A nanobody against a Paenibacillus HNH endonuclease

Our target is an HNH endonuclease from Paenibacillus, or possibly one domain of it, and our binder is a nanobody. Every structure and binding outcome we will discuss comes from prediction, and none has been measured.

Here is the target: MDPSEDRCECCGRSGVETTIHHLTPKEYGGVKLPTALLCIPCHRHIHHLFTNKQLIDLELTTISALQLNPAMQSFIRWIRKTPPGTIPKSRKSRNVRRRR

And here is the starting nanobody: QVQLVESGGGSVQAGGSLRLSCAASGSTISKYILAWFRQAPGKGREGVAVINGEIFYADAVKGRFTISQDNAKNTLYLQMNSLKPEDTAMYYCAAWDISALSGYSGYSDESVYWGQGTQVTVSS

Co-folded model of the target and the binder:
């Protein structure tokens, strides 16, 4: 079952576990600035592609700038073909909503 | 190196329409991934729309804006309908060289080209 409230702001898939991404990296003053809720694959891929300095230098500090970036576009197309995480039939984790 | 010049900005009342153009020179636009971005004072640069094999729109503009390109005229367009005061911003076109995107280094500042921007002002 897809919990309708868990939607990745980057790829748009619903029924995914999300984590908080500081759109402006915290080491560059982003603690009090806007965040986005991203599925784990999107969040990890951003940091695979870009250092915190690159996020600043390339002006990738809004979700729409990330979404339109060509490298992110390639990943978003790929991940959107991937089903959301599977909820196991025999058990459900009480921590599925969010992990920190 | 491609050079990009935006035009078509101006002032319009809410609910109105504008058509932005981005004329390219020095290279053909078919070699590039093409996009529109916008930035209002005091805000981060926001993506608007991109043509990258497929077309993608930011949520804020879906159903109201249409991106298109005319390779014969070497020009990128943005048709903006049902304009809102929140659409007020400087609008920029951007181009990424497709051949330079073969690795992570292809996403550096040197792989993207920007126009000077054209102002869009939407009054309520």
């Amino acid at each position: 079952m897809d919990p309708s409230e868990d939607r990745c702001e980057c790829c748009g898939r619903s029924g995914v576990e999300t984590t908080i991404h500081h759109l402006t990296p915290k080491e560059y003053g982003g603690v009090k600035l806007p965040t986005a809720l991203l599925c784990i694959p999107c969040h990890r891929h951003i940091h695979h592609l870009f250092t915190n300095k690159q996020l600043i230098d390339l002006e990738l500090t809004t979700i729409s700038a990330l979404q339109l970036n060509p490298a992110m576009q390639s990943f978003i197309r790929w991940i959107r073909k991937t089903p959301p995480g599977t909820i196991p039939k025999s058990r459900k984790s009480r921590n599925v909503r969010r992990r920190r | 190196q491609v050079q990009l010049v935006e035009s078509g900005g101006g002032s319009v009342q809410a609910g109105g329409s504008l058509r932005l153009s981005c004329a390219a020179s020095g290279s053909t636009i078919s070699k590039y991934i093409l996009a529109w971005f916008r930035q209002a004072p005091g805000k981060g640069r926001e993506g608007v729309a991109v043509i990258n094999g497929e077309i993608f729109y930011a949520d804020a503009v879906k159903g109201r804006f249409t991106i298109s390109q005319d390779n014969a005229k070497n020009t990128l367009y943005l048709q903006m309908n049902s304009l809102k005061p929140e659409d007020t911003a400087m609008y920029y076109c951007a181009a990424w060289d497709i051949s330079a995107l073969s690795g992570y280094s292809g996403y550096s500042d040197e792989s993207v080209y920007w126009g000077q921007g054209t102002q869009v002002t939407v009054s309520s």

We number residues sequentially along each chain, without an antibody numbering scheme. The site on the target is mostly helical. It offers hydrophobic side chains such as L49, L58, L68 and P70, with polar and charged ones such as Q54, E59, Q73 and R77 among them.

The starting nanobody uses both its framework and its loops. In the framework, F37 rests on target A65, R45 forms a salt bridge with target E59, and R45 and G47 make backbone hydrogen bonds with target T62 and S64. CDR2 lies along the target's L68, Q73 and R77. Binder I33, in CDR1, joins W96, L101 and Y107, in CDR3, around target P70. In each round, a script mutates the best design so far, which we call the reference, and we compare the variant with it.

1. We begin with E54W in CDR2, and predicted affinity falls sharply. The original glutamate only grazes target R77, and with tryptophan the binder has no reliable placement. The mutation removes a negative charge near an arginine and adds a bulky ring. Either could matter, but so light a contact does not explain so large a loss. The starting design remains the reference.

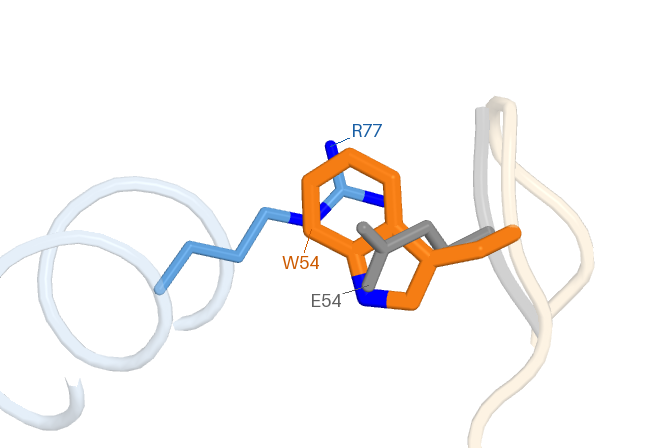
Binder mutation E54W beside target R77, overlaid on the reference pose, with the old side chain gray, the new one orange and the target blue. Throughout, dashed lines are the polar contacts of just the one model drawn; the description keeps to bonds found in a majority of the models.

2. F56R+W96V is predicted to bind far worse. In the reference, F56 of CDR2 lies against target Q67 and L68, and W96 of CDR3 covers target P70. The variant gives no dependable pose. Two aromatic surfaces disappear together, one replaced by a charged side chain and one by a small one, so we cannot divide the blame. We keep neither.

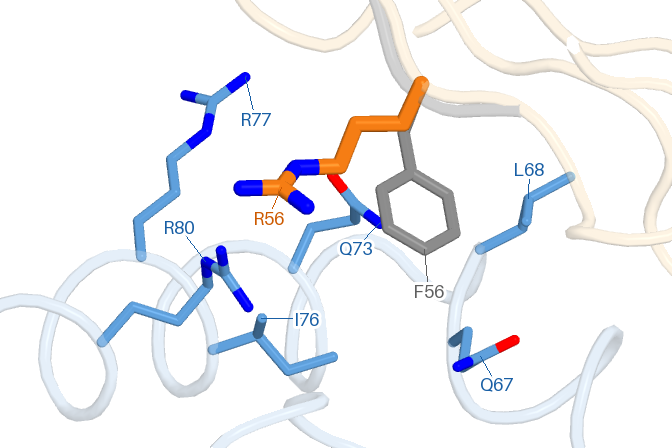
Binder mutation F56R, overlaid on the reference pose, with target Q67, L68, Q73, I76, R77 and R80.

3. N52D+G53D, both in CDR2, is a poorer predicted binder. Binder N52 packs against target R77 and makes a backbone hydrogen bond with it, while G53 just brushes the same residue. Two aspartates might seem good company for an arginine, yet the complex cannot be modelled with confidence, and the pair is dropped.

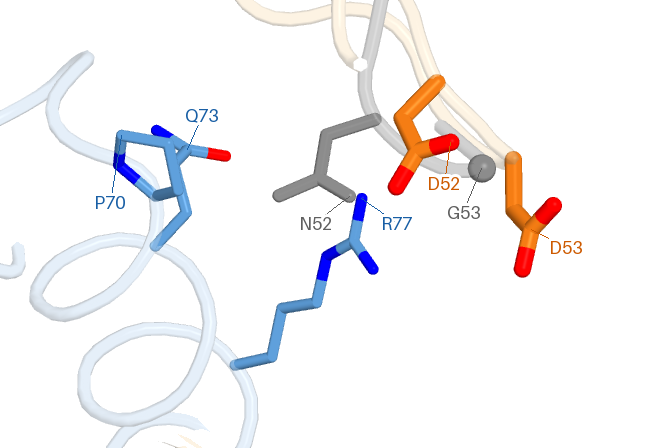
Binder mutations N52D+G53D, overlaid on the reference pose, with target P70, Q73 and R77.

4. N52D alone is predicted to impair binding severely. The contacts between binder N52 and target R77 again give way to an uncertain pose, so this mutation needs no partner to do harm. Aspartate is nearly the size of asparagine, but it is charged and its side chain cannot donate a hydrogen bond. We can infer that the position suits a neutral amide, and we keep N52.

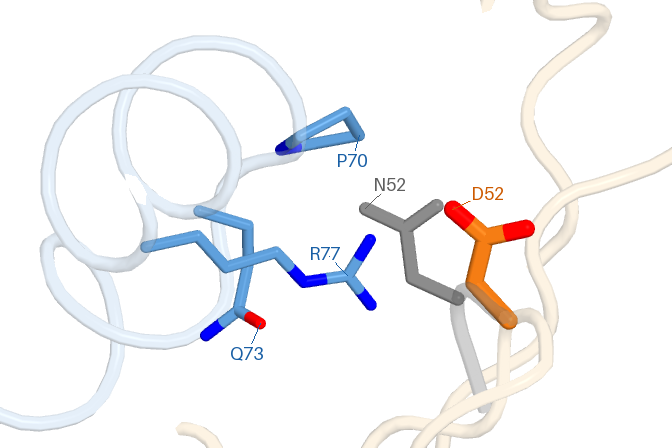
Binder mutation N52D, overlaid on the reference pose, with target P70, Q73 and R77.

5. With Y107A+S108Y in CDR3, predicted affinity is about unchanged. Binder Y107 had covered target P70 and A71, and the alanine makes no lasting contact. Next door, the serine that skimmed target L58 becomes a tyrosine lying on target A71. The new ring may partly stand in for the old one, although the binder also adopts a different pose. The reference stays.

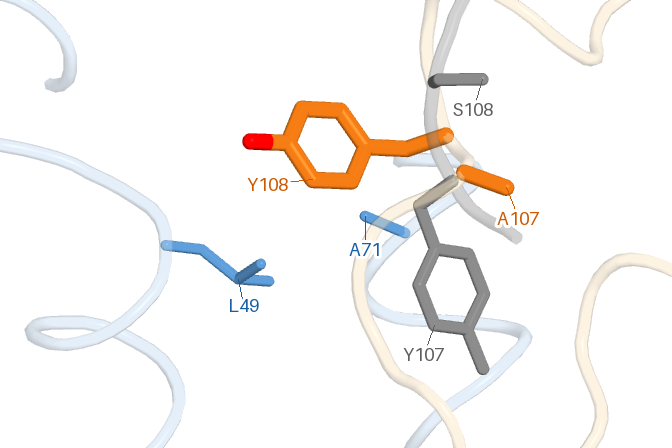
Binder mutations Y107A+S108Y near target L49 and A71, with the old binder overlaid on the new pose.

6. For N52D+W96Y, predicted affinity drops steeply. The binder residues that met target R77 and P70 both change, and no convincing pose emerges. Tyrosine keeps an aromatic ring at position 96, but since N52D causes a large loss by itself, we learn little about that ring. Both mutations are discarded.

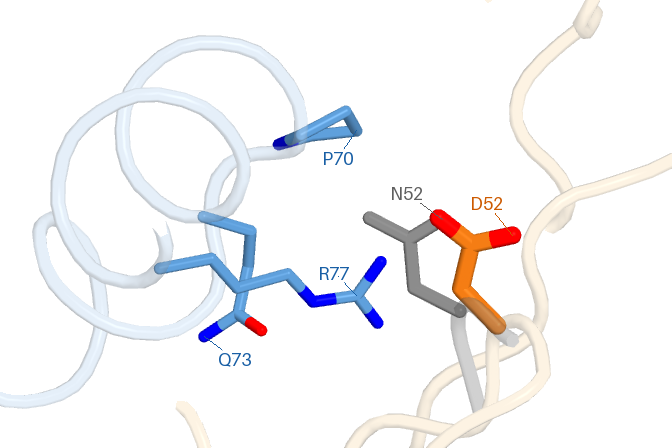
The N52D mutation of this binder variant, overlaid on the reference pose, with target P70, Q73 and R77.

7. F56Y+Y104H is a much poorer predicted binder. It adds a hydroxyl to the CDR2 ring that meets target Q67 and L68, and puts a smaller, more polar ring at the CDR3 position that meets target H48 and L49. Both changes look conservative, yet the binder's placement becomes uncertain. We cannot tell which is responsible, and neither goes forward.

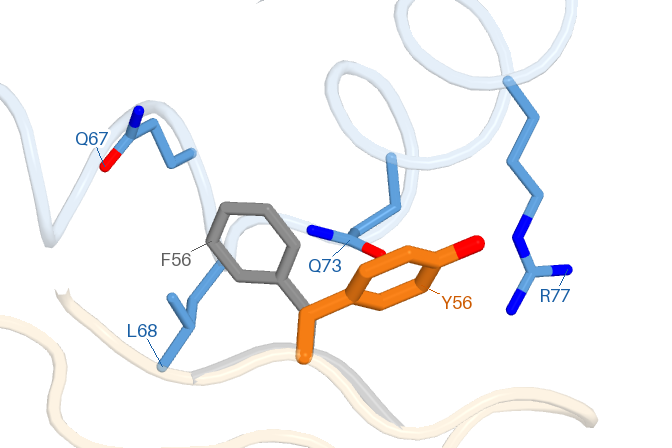
Binder mutation F56Y, overlaid on the reference pose, with target Q67, L68, Q73 and R77.

8. Y104M is predicted to improve binding. The tyrosine lay against target H48 and L49, whereas the methionine has no persistent contact with the target at all. The contacts therefore do not explain the gain. Perhaps a flexible side chain lets CDR3 settle more comfortably than a ring does. This variant becomes the reference.

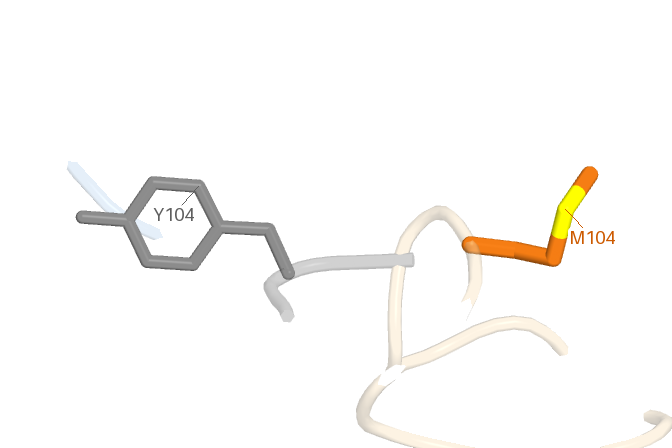
Binder mutation Y104M, with the old binder overlaid on the new pose and no target residue close enough to draw.

9. Next is G103S+D109P in CDR3, and predicted affinity rises. Binder position 103 makes no regular contact as glycine or as serine. At 109, an aspartate that only skirts target D57 and L58 becomes a proline that packs against both. Removing a negative charge beside a target aspartate and offering the leucine a nonpolar ring is a plausible explanation, though the serine could contribute by shaping the loop. Both mutations join the reference.

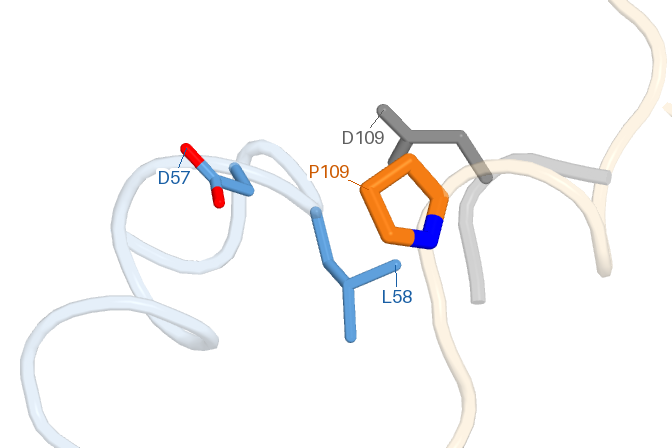
Binder mutation D109P with target D57 and L58.

10. D59E, in CDR2, makes no real difference to predicted binding. The aspartate forms a salt bridge with target R7, and the longer glutamate finds no stable partner. Binder F56 also loses the packing it now has with target Q73. That both can go at no clear cost suggests that neither carries much of the interface. We stay with D59.

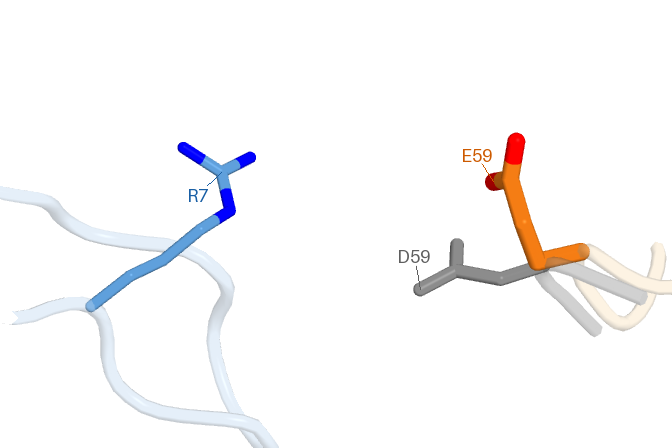
Binder mutation D59E with target R7.

11. W96D+G106S in CDR3 is predicted to diminish binding greatly. In the reference, W96 sits on target P70 and G106 makes a backbone hydrogen bond with target Q54. The variant has no trustworthy pose. A small, charged aspartate is a poor chemical match for a proline ring, but losing the flexibility of glycine could also hurt. We drop the pair.

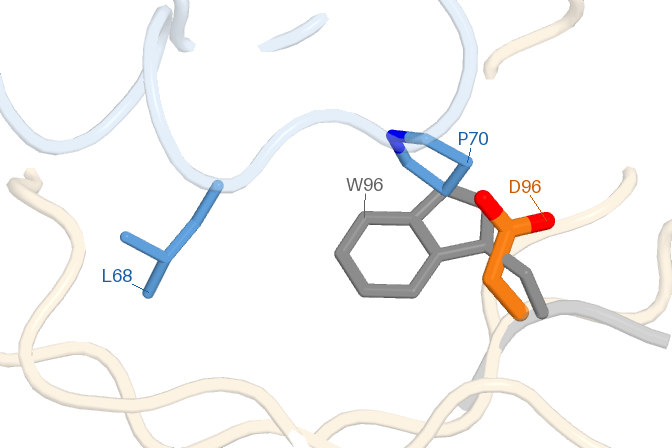
Binder mutation W96D, overlaid on the reference pose, with target L68 and P70.

12. S108T leaves predicted affinity essentially level. Serine and threonine both make only glancing contact with target L58, so the extra methyl group apparently finds little to do on this part of CDR3. The reference keeps its serine.

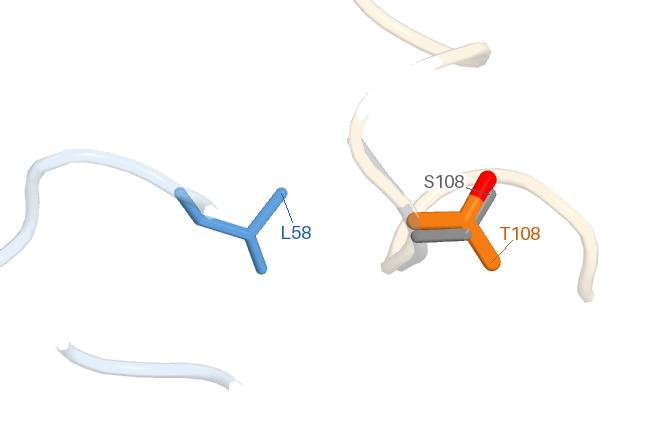
Binder mutation S108T with target L58.

13. F56T+S105G is a better predicted binder. In CDR2, the phenylalanine that leaned on target Q73 becomes a threonine that hydrogen bonds to it, a natural pairing of hydroxyl and amide. In CDR3, position 105 goes from no consistent contact to a light touch on target A71. Elsewhere, binder Y107 gains packing on target L49, while P109 loses it on target D57. The gain could come from the hydrogen bond, a more flexible CDR3, or both, and we carry both mutations forward.

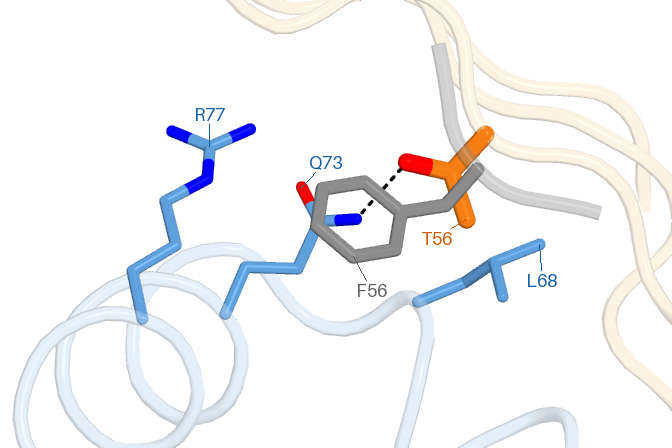
Binder mutation F56T with target L68, Q73 and R77.

14. P109V is predicted to bind about as well as the reference. The proline packs on target L58, and valine extends this to target F50 and Q54. However, binder Y107 loses its own contact with target F50, so the two residues may simply be trading a surface. Proline stays.

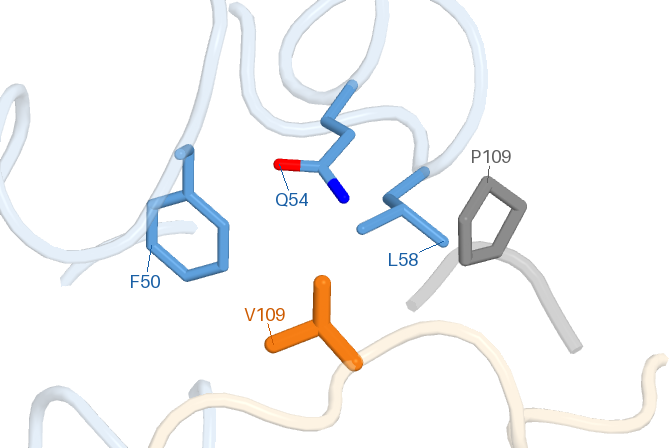
Binder mutation P109V near target F50, Q54 and L58, with the old binder overlaid on the new pose.

15. With G106D+P109I, predicted affinity again holds steady. Binder G106 has no settled contact in this reference, and the aspartate merely grazes target R98. Isoleucine keeps the packing on target L58 and adds target D57. Together with the valine result, this suggests that position 109 accepts several nonpolar shapes. The reference is unchanged.

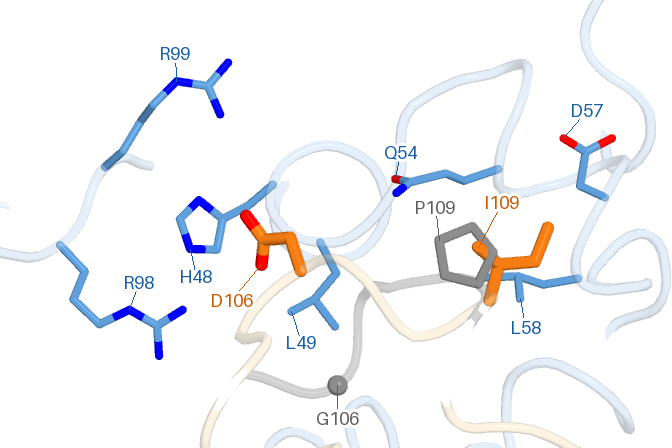
Binder mutations G106D+P109I with target H48, L49, Q54, D57, L58, R98 and R99.

16. W96L is predicted to bind much worse. Leucine still reaches target P70, but the pose shifts. Binder N52 loses its backbone hydrogen bond with target R77, and Y107 comes away from target L49 and F50. Here position 96 changes alone, so we can say that being hydrophobic is not enough. The broad indole probably seats the binder so that both CDR2 and CDR3 meet their partners. We retain W96.

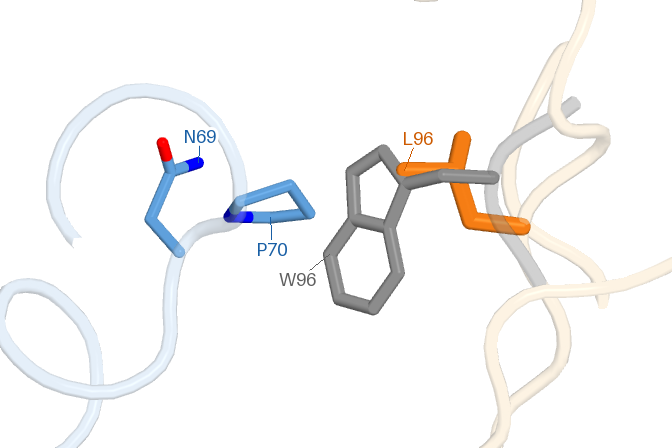
Binder mutation W96L with target N69 and P70.

17. N52Y+W96E brings a large fall in predicted affinity. In the reference, N52 hydrogen bonds to target Q73 as well as making its backbone bond with target R77, and W96 covers target P70. With a bulky ring for the amide and an acid for the indole, no credible pose remains. Either change could be enough, and we take neither.

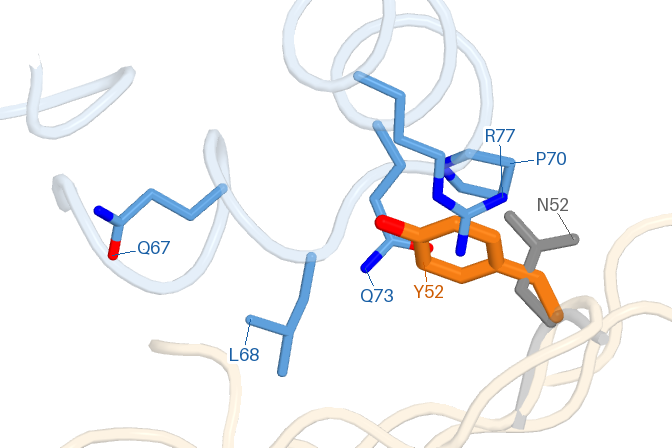
Binder mutation N52Y, overlaid on the reference pose, with target Q67, L68, P70, Q73 and R77.

18. L101M in CDR3 has no appreciable effect on predicted binding. Leucine and methionine both rest on target P70, and their similar size and nonpolar character seem to serve equally well. The reference keeps leucine.

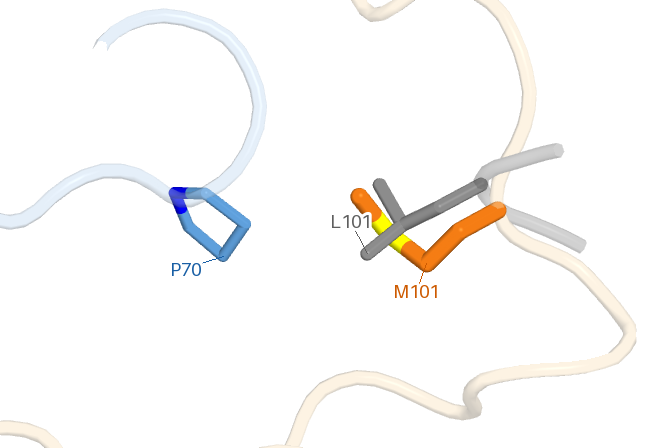
Binder mutation L101M with target P70.

The best design overall is the one from round 13, which carries F56T+G103S+Y104M+S105G+D109P. It is predicted to bind far better than the starting nanobody, although confidence in its modelled interface is only moderate.

Here is its sequence: QVQLVESGGGSVQAGGSLRLSCAASGSTISKYILAWFRQAPGKGREGVAVINGEITYADAVKGRFTISQDNAKNTLYLQMNSLKPEDTAMYYCAAWDISALSSMGGYSPESVYWGQGTQVTVSS

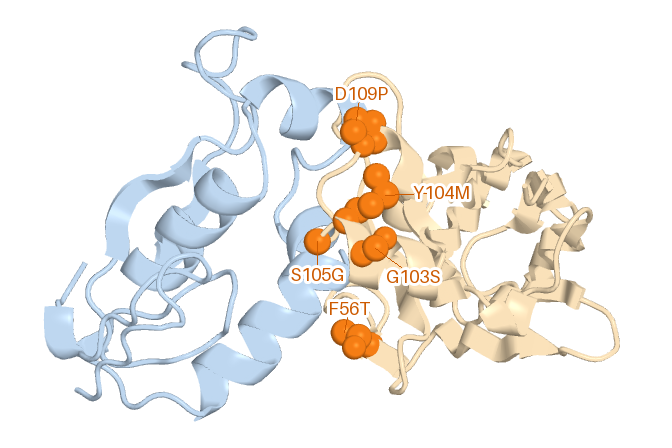
The whole final complex, with the target pale blue, the binder pale orange and the side chains that differ from the start as orange spheres.

So what does this target want from a binder? The predictions favor a hydrophobic cluster around target P70, with tryptophan at binder position 96, I33 alongside, and leucine or methionine at 101. Toward target Q73 and R77, they favor small, neutral hydrogen-bonding side chains: asparagine at 52 and, on the evidence of a paired mutation, threonine at 56. Against target L58, they favor a nonpolar residue at 109, where proline, valine and isoleucine fare similarly.

In the best model, binder Y107 covers target L49 and F50 and makes a backbone hydrogen bond with target Q54. The CDR3 stretch before it does better with methionine than tyrosine at 104, even without a direct contact. Binder F37, R45, E46, G47 and V50 meet the target between E59 and L68 in both the starting and final models, but no round tests them.

The predictions argue against replacing W96 or N52, since every variant that does so is predicted to bind worse, and against tryptophan at binder position 54. They also give little reason to chase the target's arginines with new acidic residues, or to prefer a variant just because one side chain touches more of the target.